Substitutions in a minibinder against an Fe2+/Zn2+ uptake regulation protein

The target is an Fe2+/Zn2+ uptake regulation protein from Eubacteriales, possibly a single domain of it. Its site is a mostly helical surface, addressed by the first and third helices of a 67-residue minibinder.

Target sequence: MNYSKQRETIYKILSGTKSHPTAEWIYEETKKVLPSVSLGTVYRNLGMLETAGLVKKVSTTLDTEHYDADVSPHAHFVCLKCGRIFDIFCDFDEVNKAATLKGFRTLSAELTATGCCPDCAHQIDTSDGLSSENI

Starting binder: NFNSPEAQGVIAILHRVEKKDNVRLSLADYRELLAAYYKARAETGDIQKSQVAALFAYMDMMAERNQ

Structure prediction before any mutation:
């Protein structure tokens, strides 16, 4: 059966990027390798991976669902100007400690910051057109 | 060994999908799916890929039972 190949390909594509893609983006990339794949198949596999805790939906205010194969604790930054989503690797120990001291048992914690990414902030602040394009 | 932290991680994954699908896996089922995990673990050396392999084995098991 080709179902194992489809599942492996979908997961490989998602885990091979840090762009926090949509299901439609994953579908278009999967179609390049497996032309007969349907969007429904992509959604079904992402849903099962998410239910299993092996991928996650990124908690954002954006209208579309974004996925992340890195399920380790970390934060996200949503740029309100360009819509890109970035990883912020930080420690949630202070949140977990505060919850534990109040008697809560934490199962998960998420942080999503919103604002302006460096590229968009630089474009706003630049007055002479010179930028750090080669960083 | 169901008691190791590594095995408990796989069991937690399988329990989430078992619950979502409203099915009840037997002890023999869990042993089979853990075996798929450890086979993938020996082949790849990668915990996450092995967890995914166990999930895919679960999905195949459920598909066979629904046929």
């Amino acid at each position: 059966m080709n179902y194992s190949k489809q599942r492996e390909t979908i997961y490989k594509i998602l885990s091979g990027t840090k762009s926090h893609p949509t299901a439609e983006w994953i579908y278009e990339e999967t179609k390049k390798v497996l032309p007969s794949v349907s969007l429904g198949t992509v959604y079904r596999n992402l849903g099962m991976l998410e239910t299993a805790g092996l991928v996650k939906k990124v908690s954002t205010t954006l209208d579309t669902e974004h996925y992340d194969a890195d399920v380790s604790p970390h934060a996200h930054f949503v740029c309100l100007k360009c819509g890109r989503i970035f990883d912020i690797f930080c420690d949630f120990d202070e949140v977990n400690k505060a919850a534990t001291l109040k008697g809560f048992r934490t199962l998960s914690a998420e942080l999503t910051a919103t604002g302006c990414c460096p590229d968009c902030a630089h474009q706003i602040d630049t007055s002479d057109g010179l930028s750090s394009e080669n960083i | 060994n169901f008691n190791s932290p590594e095995a408990q991680g796989v069991i937690a994954i399988l329990h989430r999908v078992e619950k979502k699908d409203n099915v009840r896996l037997s002890l023999a089922d869990y042993r089979e799916l853990l075996a798929a995990y450890y086979k993938a673990r020996a082949e790849t050396g990668d915990i996450q890929k092995s967890q995914v392999a166990a999930l895919f084995a679960y999905m195949d098991m459920m598909a066979e039972r629904n046929q």

At the outset the binder covers a nonpolar patch formed by target Met48, Leu49, Ala52 and Leu54, with Arg7, Glu8, Tyr11 and Thr51 around it. All structures and effects come from comparing computed models, and none is measured. Each variant is compared with the template, the best design so far, and every substitution is in the binder.

Variant 1. With Gln48Leu, Leu55Ile and Phe56Leu, predicted recognition of the target is far poorer. No reliable complex emerges. Leucine cannot make Gln48's hydrogen bonds to target Tyr11 and the Ala69 backbone, while the other substitutions reshape side chains lying against target Leu49. Any of the three could be responsible.

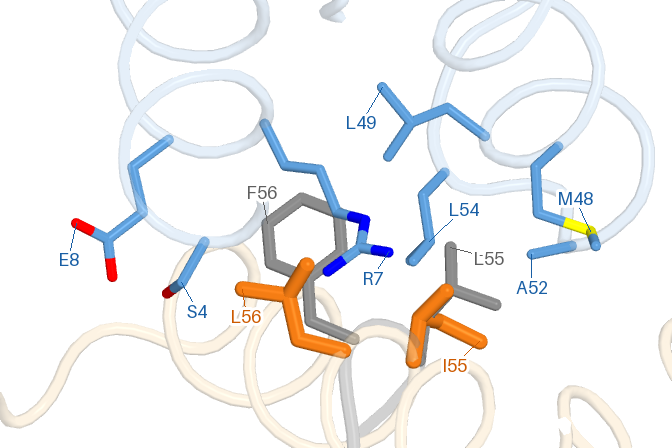
Leu55Ile and Phe56Leu on the template's pose near target Arg7, Met48 and Leu49, with old side chains gray, new ones orange and target residues blue. Throughout, dashed lines are the polar contacts of just the one model drawn; the description keeps to bonds found in a majority of the models.

Variant 2. When you put Val52Leu, Tyr58His and Asp60Gln into the binder, predicted affinity falls sharply. The binder's placement becomes uncertain. Leucine may crowd the space Val52 fills beside target Tyr11, Leu49 and Leu54. Histidine offers target Met48 a smaller ring, and neutral glutamine cannot keep the salt bridge to target Arg7.

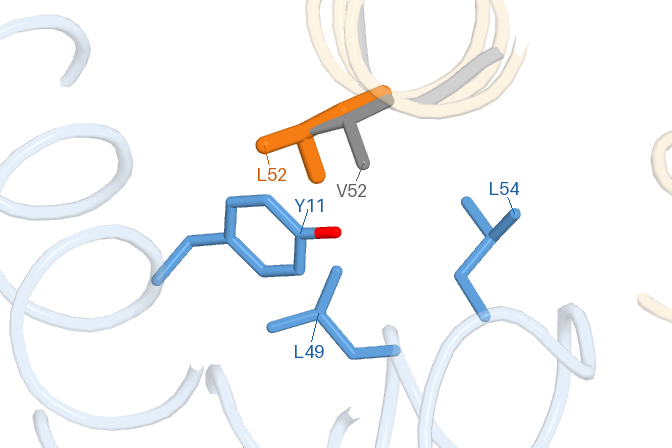
Val52Leu on the template's pose, with target Tyr11, Leu49 and Leu54.

Variant 3. Per the model, Ser4Gly, Leu34Asn and Ala57Gly probably lower affinity. None of these positions steadily touches the target, so contacts do not explain it. Asparagine in helix 2 and flexible glycine in helix 3 might loosen the fold.

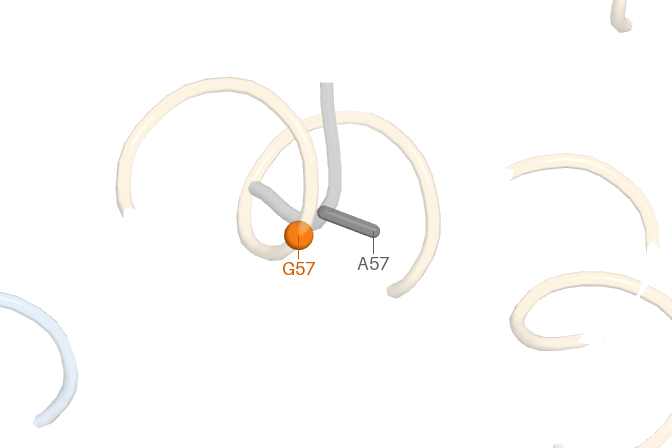
Ala57Gly, with no target residue close enough to draw.

Variant 4. For Ala12Glu, Tyr30Lys and Gln48Lys, predicted binding improves greatly. Lys48 gives up the hydrogen bond to target Tyr11, but bonds to the backbones of both Leu54 and Ala69 and lies along Leu54. A long side chain ending in an amine suits such backbone carbonyls. Binder Lys20 also gains a hydrogen bond to target Thr51. Glu12 and Lys30 make no lasting contact, yet may share the credit. All three substitutions enter the template.

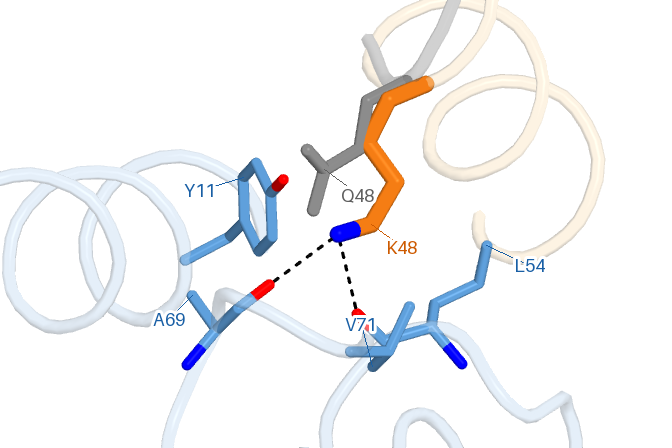
Gln48Lys, with target Tyr11, Leu54, Ala69 and Val71.

Variant 5. In the Lys20Gln, Tyr58Lys and Met59Ile variant, modelled recognition is much weaker. No dependable pose is found. The substitutions shorten the side chain bonded to target Thr51, remove a ring from target Met48, and put a branched residue where flexible methionine meets target Arg7, Asn45 and Met48.

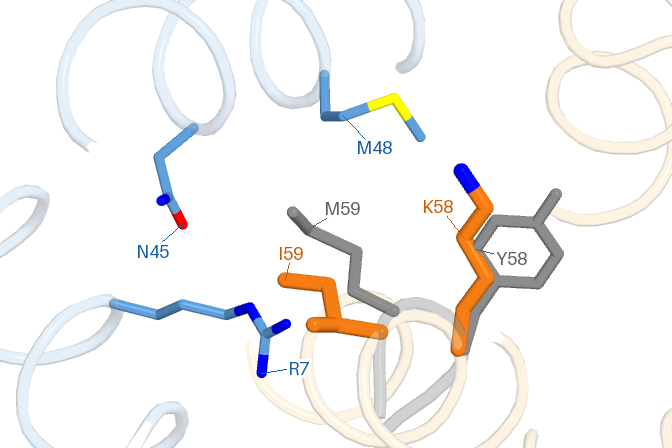
Met59Ile and Tyr58Lys on the template's pose, with target Arg7, Asn45 and Met48.

Variant 6. When you introduce Lys48Ala, Leu55Tyr and Asp60Ser, expected affinity drops steeply. Ala48 and Ser60 lose touch with the target, forfeiting the backbone hydrogen bonds and the Arg7 salt bridge. Tyr55 hydrogen bonds to target Arg7 but leaves Met48, and helix 1 loses contacts with target Met48, Thr51 and Ala52. The new bond apparently cannot offset these losses.

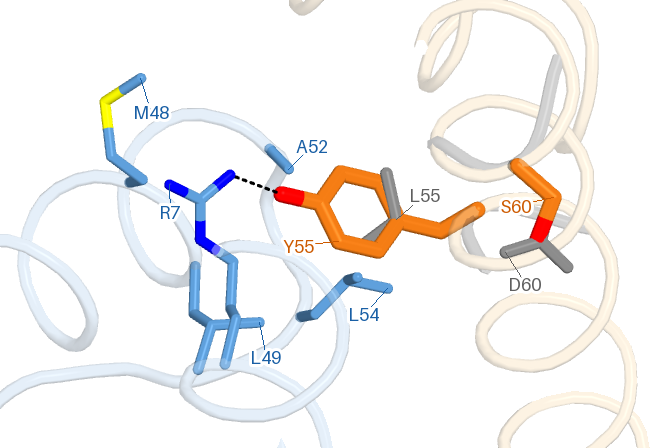
Leu55Tyr and Asp60Ser, with the old binder laid onto the new pose, near target Arg7, Met48 and Leu49.

Variant 7. Per the model, Val17Glu, Lys20Glu and Phe56Tyr probably cut affinity severely. The complex is poorly defined. Glu17 would bring charge against nonpolar target Met48 and Ala52, and Glu20 reverses the charge beside Thr51. Tyr56 adds a hydroxyl to the ring lying among target Arg7, Glu8, Tyr11 and Leu49.

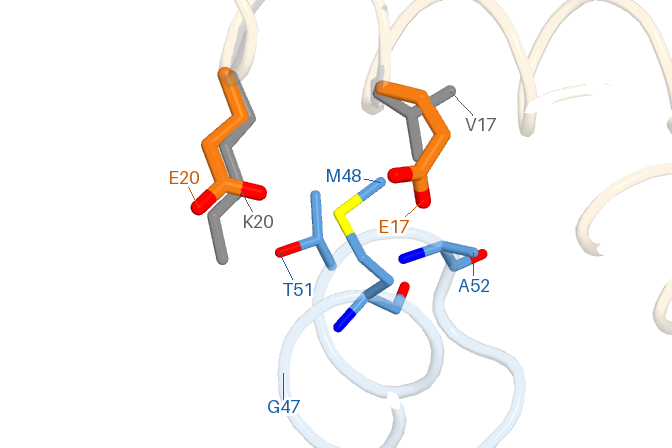
Lys20Glu and Val17Glu on the template's pose, with target Met48, Thr51 and Ala52.

Variant 8. For Arg16Gly, Tyr58Met and Gln67Glu, computed binding worsens greatly. The model settles on no clear arrangement. Arg16 rests against target Thr51 and Ala52 and hydrogen bonds to the Ala52 backbone; glycine has no side chain for this and may weaken the helix. Met58 replaces the ring beside target Met48, while Gln67 has no regular contact to lose.

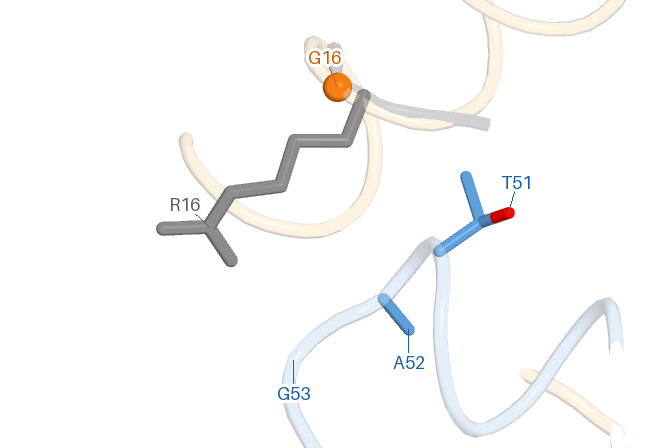
Arg16Gly on the template's pose, with target Thr51, Ala52 and Gly53.

Variant 9. In the Arg16Lys, Lys48Glu and Phe56Tyr variant, predicted recognition is far poorer. No trustworthy pose results. Glutamate cannot donate Lys48's hydrogen bonds to the target backbone. Lys16 keeps the charge but has less reach than arginine, and Tyr56 again adds a hydroxyl.

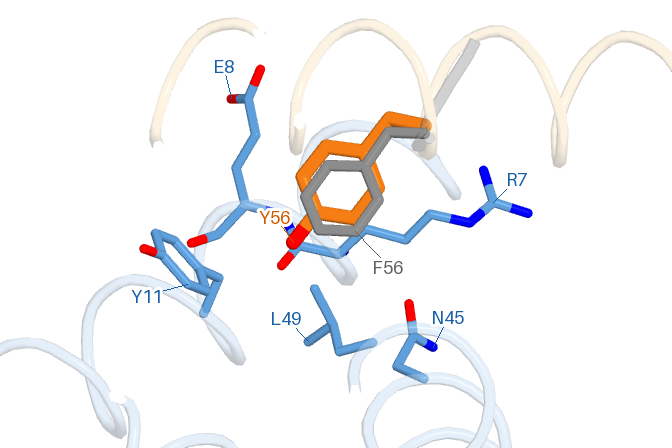
Phe56Tyr on the template's pose, near target Arg7, Glu8, Tyr11 and Leu49.

Variant 10. When you put Asn22Lys and Met59Asp into the binder, predicted affinity rises. Where methionine only leaned against target Arg7, Asn45 and Met48, Asp59 forms salt bridges with Arg7 and Arg44, hydrogen bonds to Tyr3 and still touches Met48. A carboxylate complements this positive corner, which probably outweighs smaller losses, including binder Lys20's hydrogen bond to target Thr51. Lys22 has no steady contact, though its effect is not isolated. Both substitutions join the template.

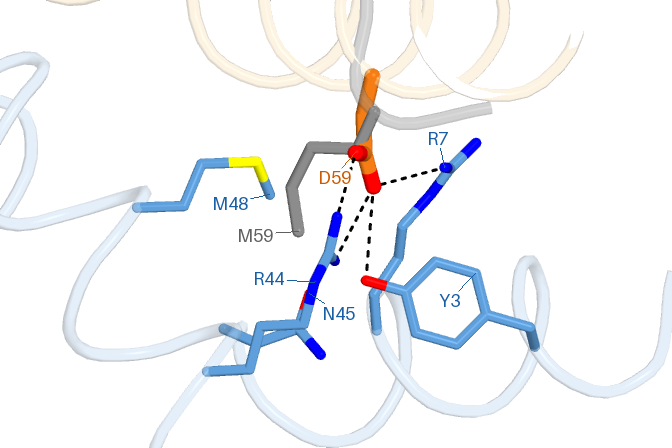
Met59Asp, with target Tyr3, Arg7, Arg44 and Met48.

Variant 11. Per the model, Gln51Met, Val52Ser and Leu55Thr probably reduce affinity greatly. Docking becomes uncertain. Leu55 spans target Met48, Leu49, Ala52 and Leu54, and Val52 meets Tyr11, so smaller, polar replacements would leave these surfaces poorly covered. Met51 alters a contact with target Leu54.

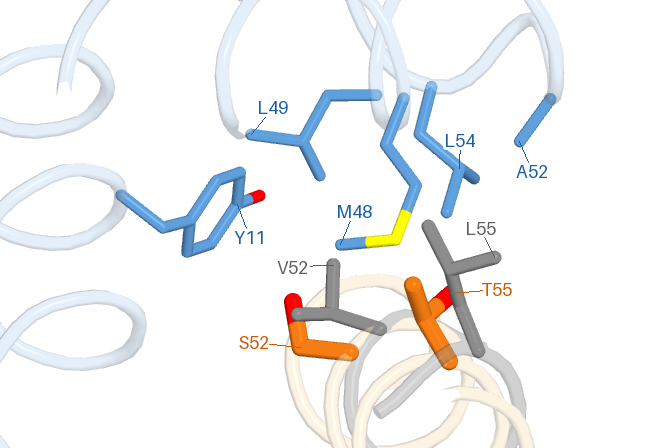
Leu55Thr and Val52Ser on the template's pose, near target Tyr11, Met48 and Leu54.

Variant 12. For Arg16Gly, Leu55Lys and Phe56Leu, modelled binding worsens sharply. No credible complex forms. Lys55 would bury a charge in the target's nonpolar patch, Gly16 removes the side chain reaching target Ala52, and Leu56 offers less surface to target Arg7, Glu8 and Met48.

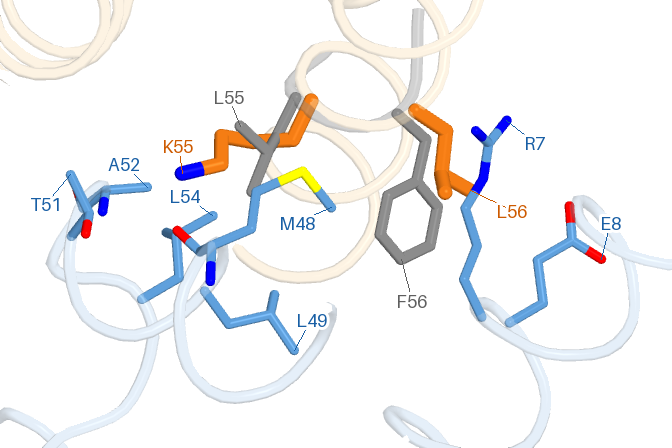
Phe56Leu and Leu55Lys on the template's pose, near target Arg7, Met48 and Leu54.

Variant 13. In the Glu12Ala and Lys20Arg variant, expected recognition is much poorer. The pose is unresolved, and contacts explain little: Glu12 has no steady target partner, and Lys20 only rests against target Thr51. Arginine may be too bulky there, or Glu12 may contribute indirectly.

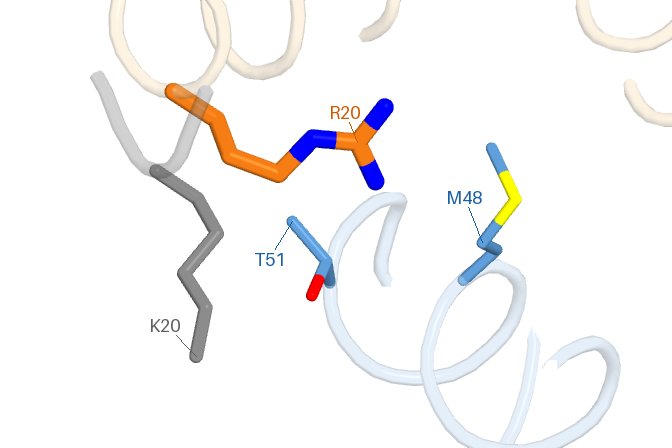
Lys20Arg, with target Met48 and Thr51.

Variant 14. When you introduce Lys48Phe and Phe56Leu, predicted affinity falls steeply. The binder finds no definite position. A phenyl ring cannot hydrogen bond to the backbones of target Leu54 and Ala69, and leucine lacks the flat face that Phe56 presents to target Arg7 and Glu8.

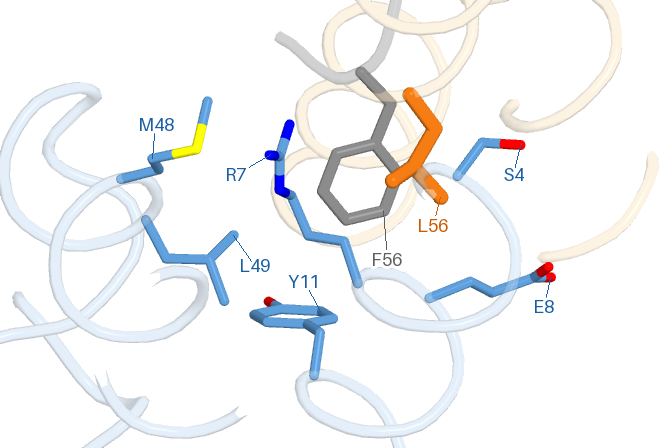
Phe56Leu, near target Arg7, Glu8 and Met48.

Variant 15. Per the model, Lys48His and Asp59Met probably lower affinity by a wide margin. His48 hydrogen bonds to target Tyr11 and the Leu54 backbone but loses Ala69. Met59 touches target Arg7 and Met48, without either salt bridge or the Tyr3 bond. Binder Val17, Val52 and Phe56 regain some nonpolar contacts, which seem a poor trade for the polar ones.

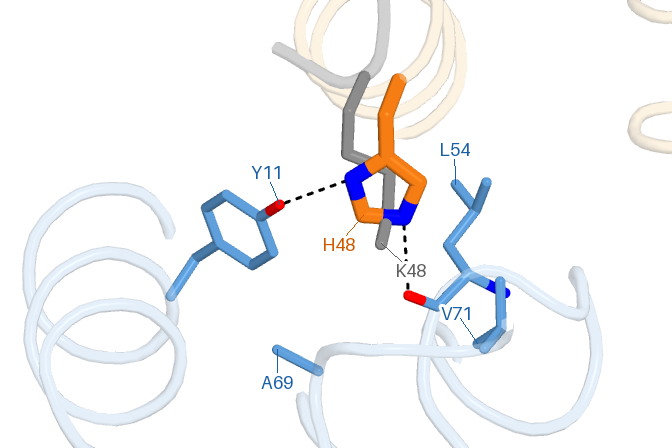
Lys48His, with target Tyr11, Leu54, Ala69 and Val71.

Variant 16. For Arg16Val and Phe56Ser, computed binding worsens greatly. The model cannot place the binder with confidence. Valine's side chain cannot bond to the target Ala52 backbone, and serine would leave a gap beside target Arg7, Glu8 and Met48.

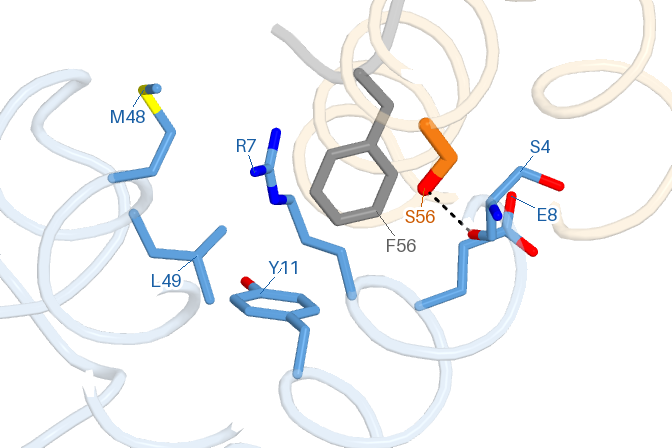
Phe56Ser, near target Arg7, Glu8 and Met48.

Variant 17. In the Arg16Met, Val52Ala and Phe56Tyr variant, predicted recognition is far weaker. No convincing pose appears. Methionine keeps much of arginine's length without its hydrogen bond donors, and alanine reaches less far toward target Tyr11. Tyr56 is again accompanied by other changes, so its own cost remains unknown.

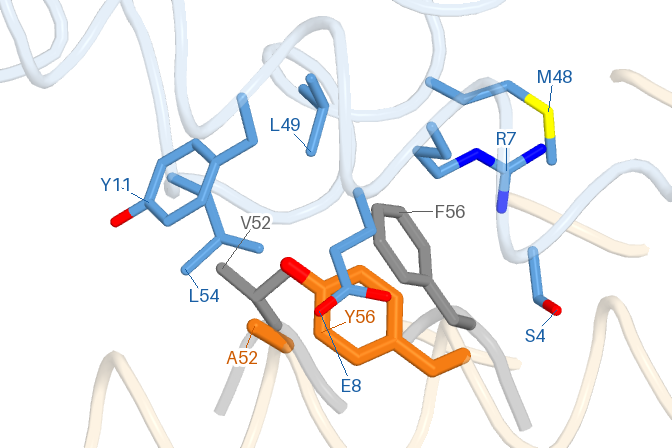
Phe56Tyr and Val52Ala, near target Arg7, Tyr11 and Met48.

Variant 18. When you put Ile13Val and Lys48Glu into the binder, expected affinity drops sharply. The arrangement is uncertain. Both original residues touch target Leu54: valine trims one contact, while glutamate would point negative charge toward the backbone carbonyls of target Leu54 and Ala69.

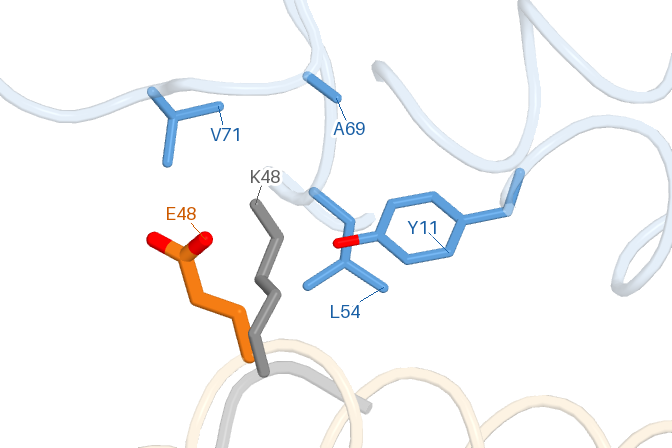
Lys48Glu, with target Tyr11, Leu54, Ala69 and Val71.

Variant 19. Per the model, Val52Ala and Leu55Met probably reduce affinity severely. No firm pose is obtained. Both replacements are nonpolar, suggesting that shape matters too: alanine covers less of target Tyr11, and unbranched methionine may fit the central patch less snugly than leucine.

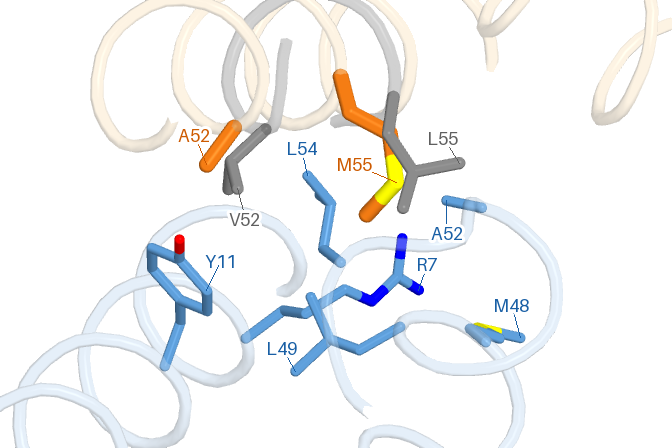
Leu55Met and Val52Ala, near target Tyr11, Met48, Leu49 and Leu54.

The best design overall is variant 10, carrying Ala12Glu, Asn22Lys, Tyr30Lys, Gln48Lys and Met59Asp. It is predicted to bind far better than the starting binder, with a confidently modelled interface.

Final binder: NFNSPEAQGVIEILHRVEKKDKVRLSLADKRELLAAYYKARAETGDIKKSQVAALFAYDDMMAERNQ

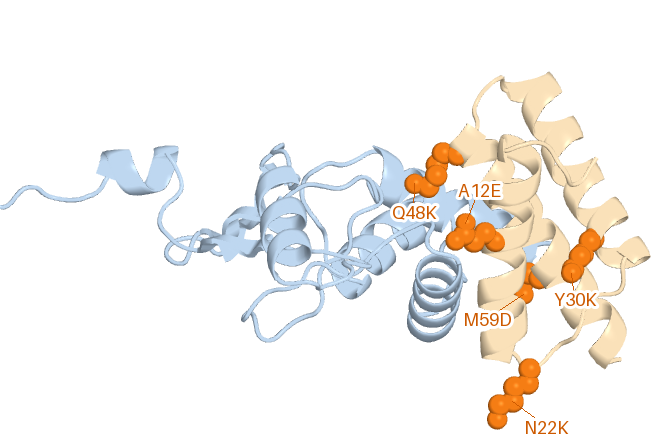
The final complex, with the target pale blue, the binder pale orange and side chains that differ from the start as orange spheres.

The predictions favor a closely fitted nonpolar center flanked by polar anchors, though no substitution is tested alone. In the center, binder Leu55 covers target Met48, Leu49, Ala52 and Leu54, Phe56 meets Arg7, Glu8 and Met48, and Val52 meets Tyr11. Binder Ile13 and Val17 extend this nonpolar surface.

On one flank, the models favor long, positive hydrogen bond donors: binder Lys48 for the backbones of target Leu54 and Ala69, and Arg16 for that of Ala52, with Lys20 beside Thr51. On the other, they favor carboxylates: binder Asp59 for target Tyr3, Arg7 and Arg44, and Asp60 for Arg7. They argue against charged, polar or resized residues in the center, acidic or nonpolar residues at binder position 48, loss of the anchors, and glycine within the helices.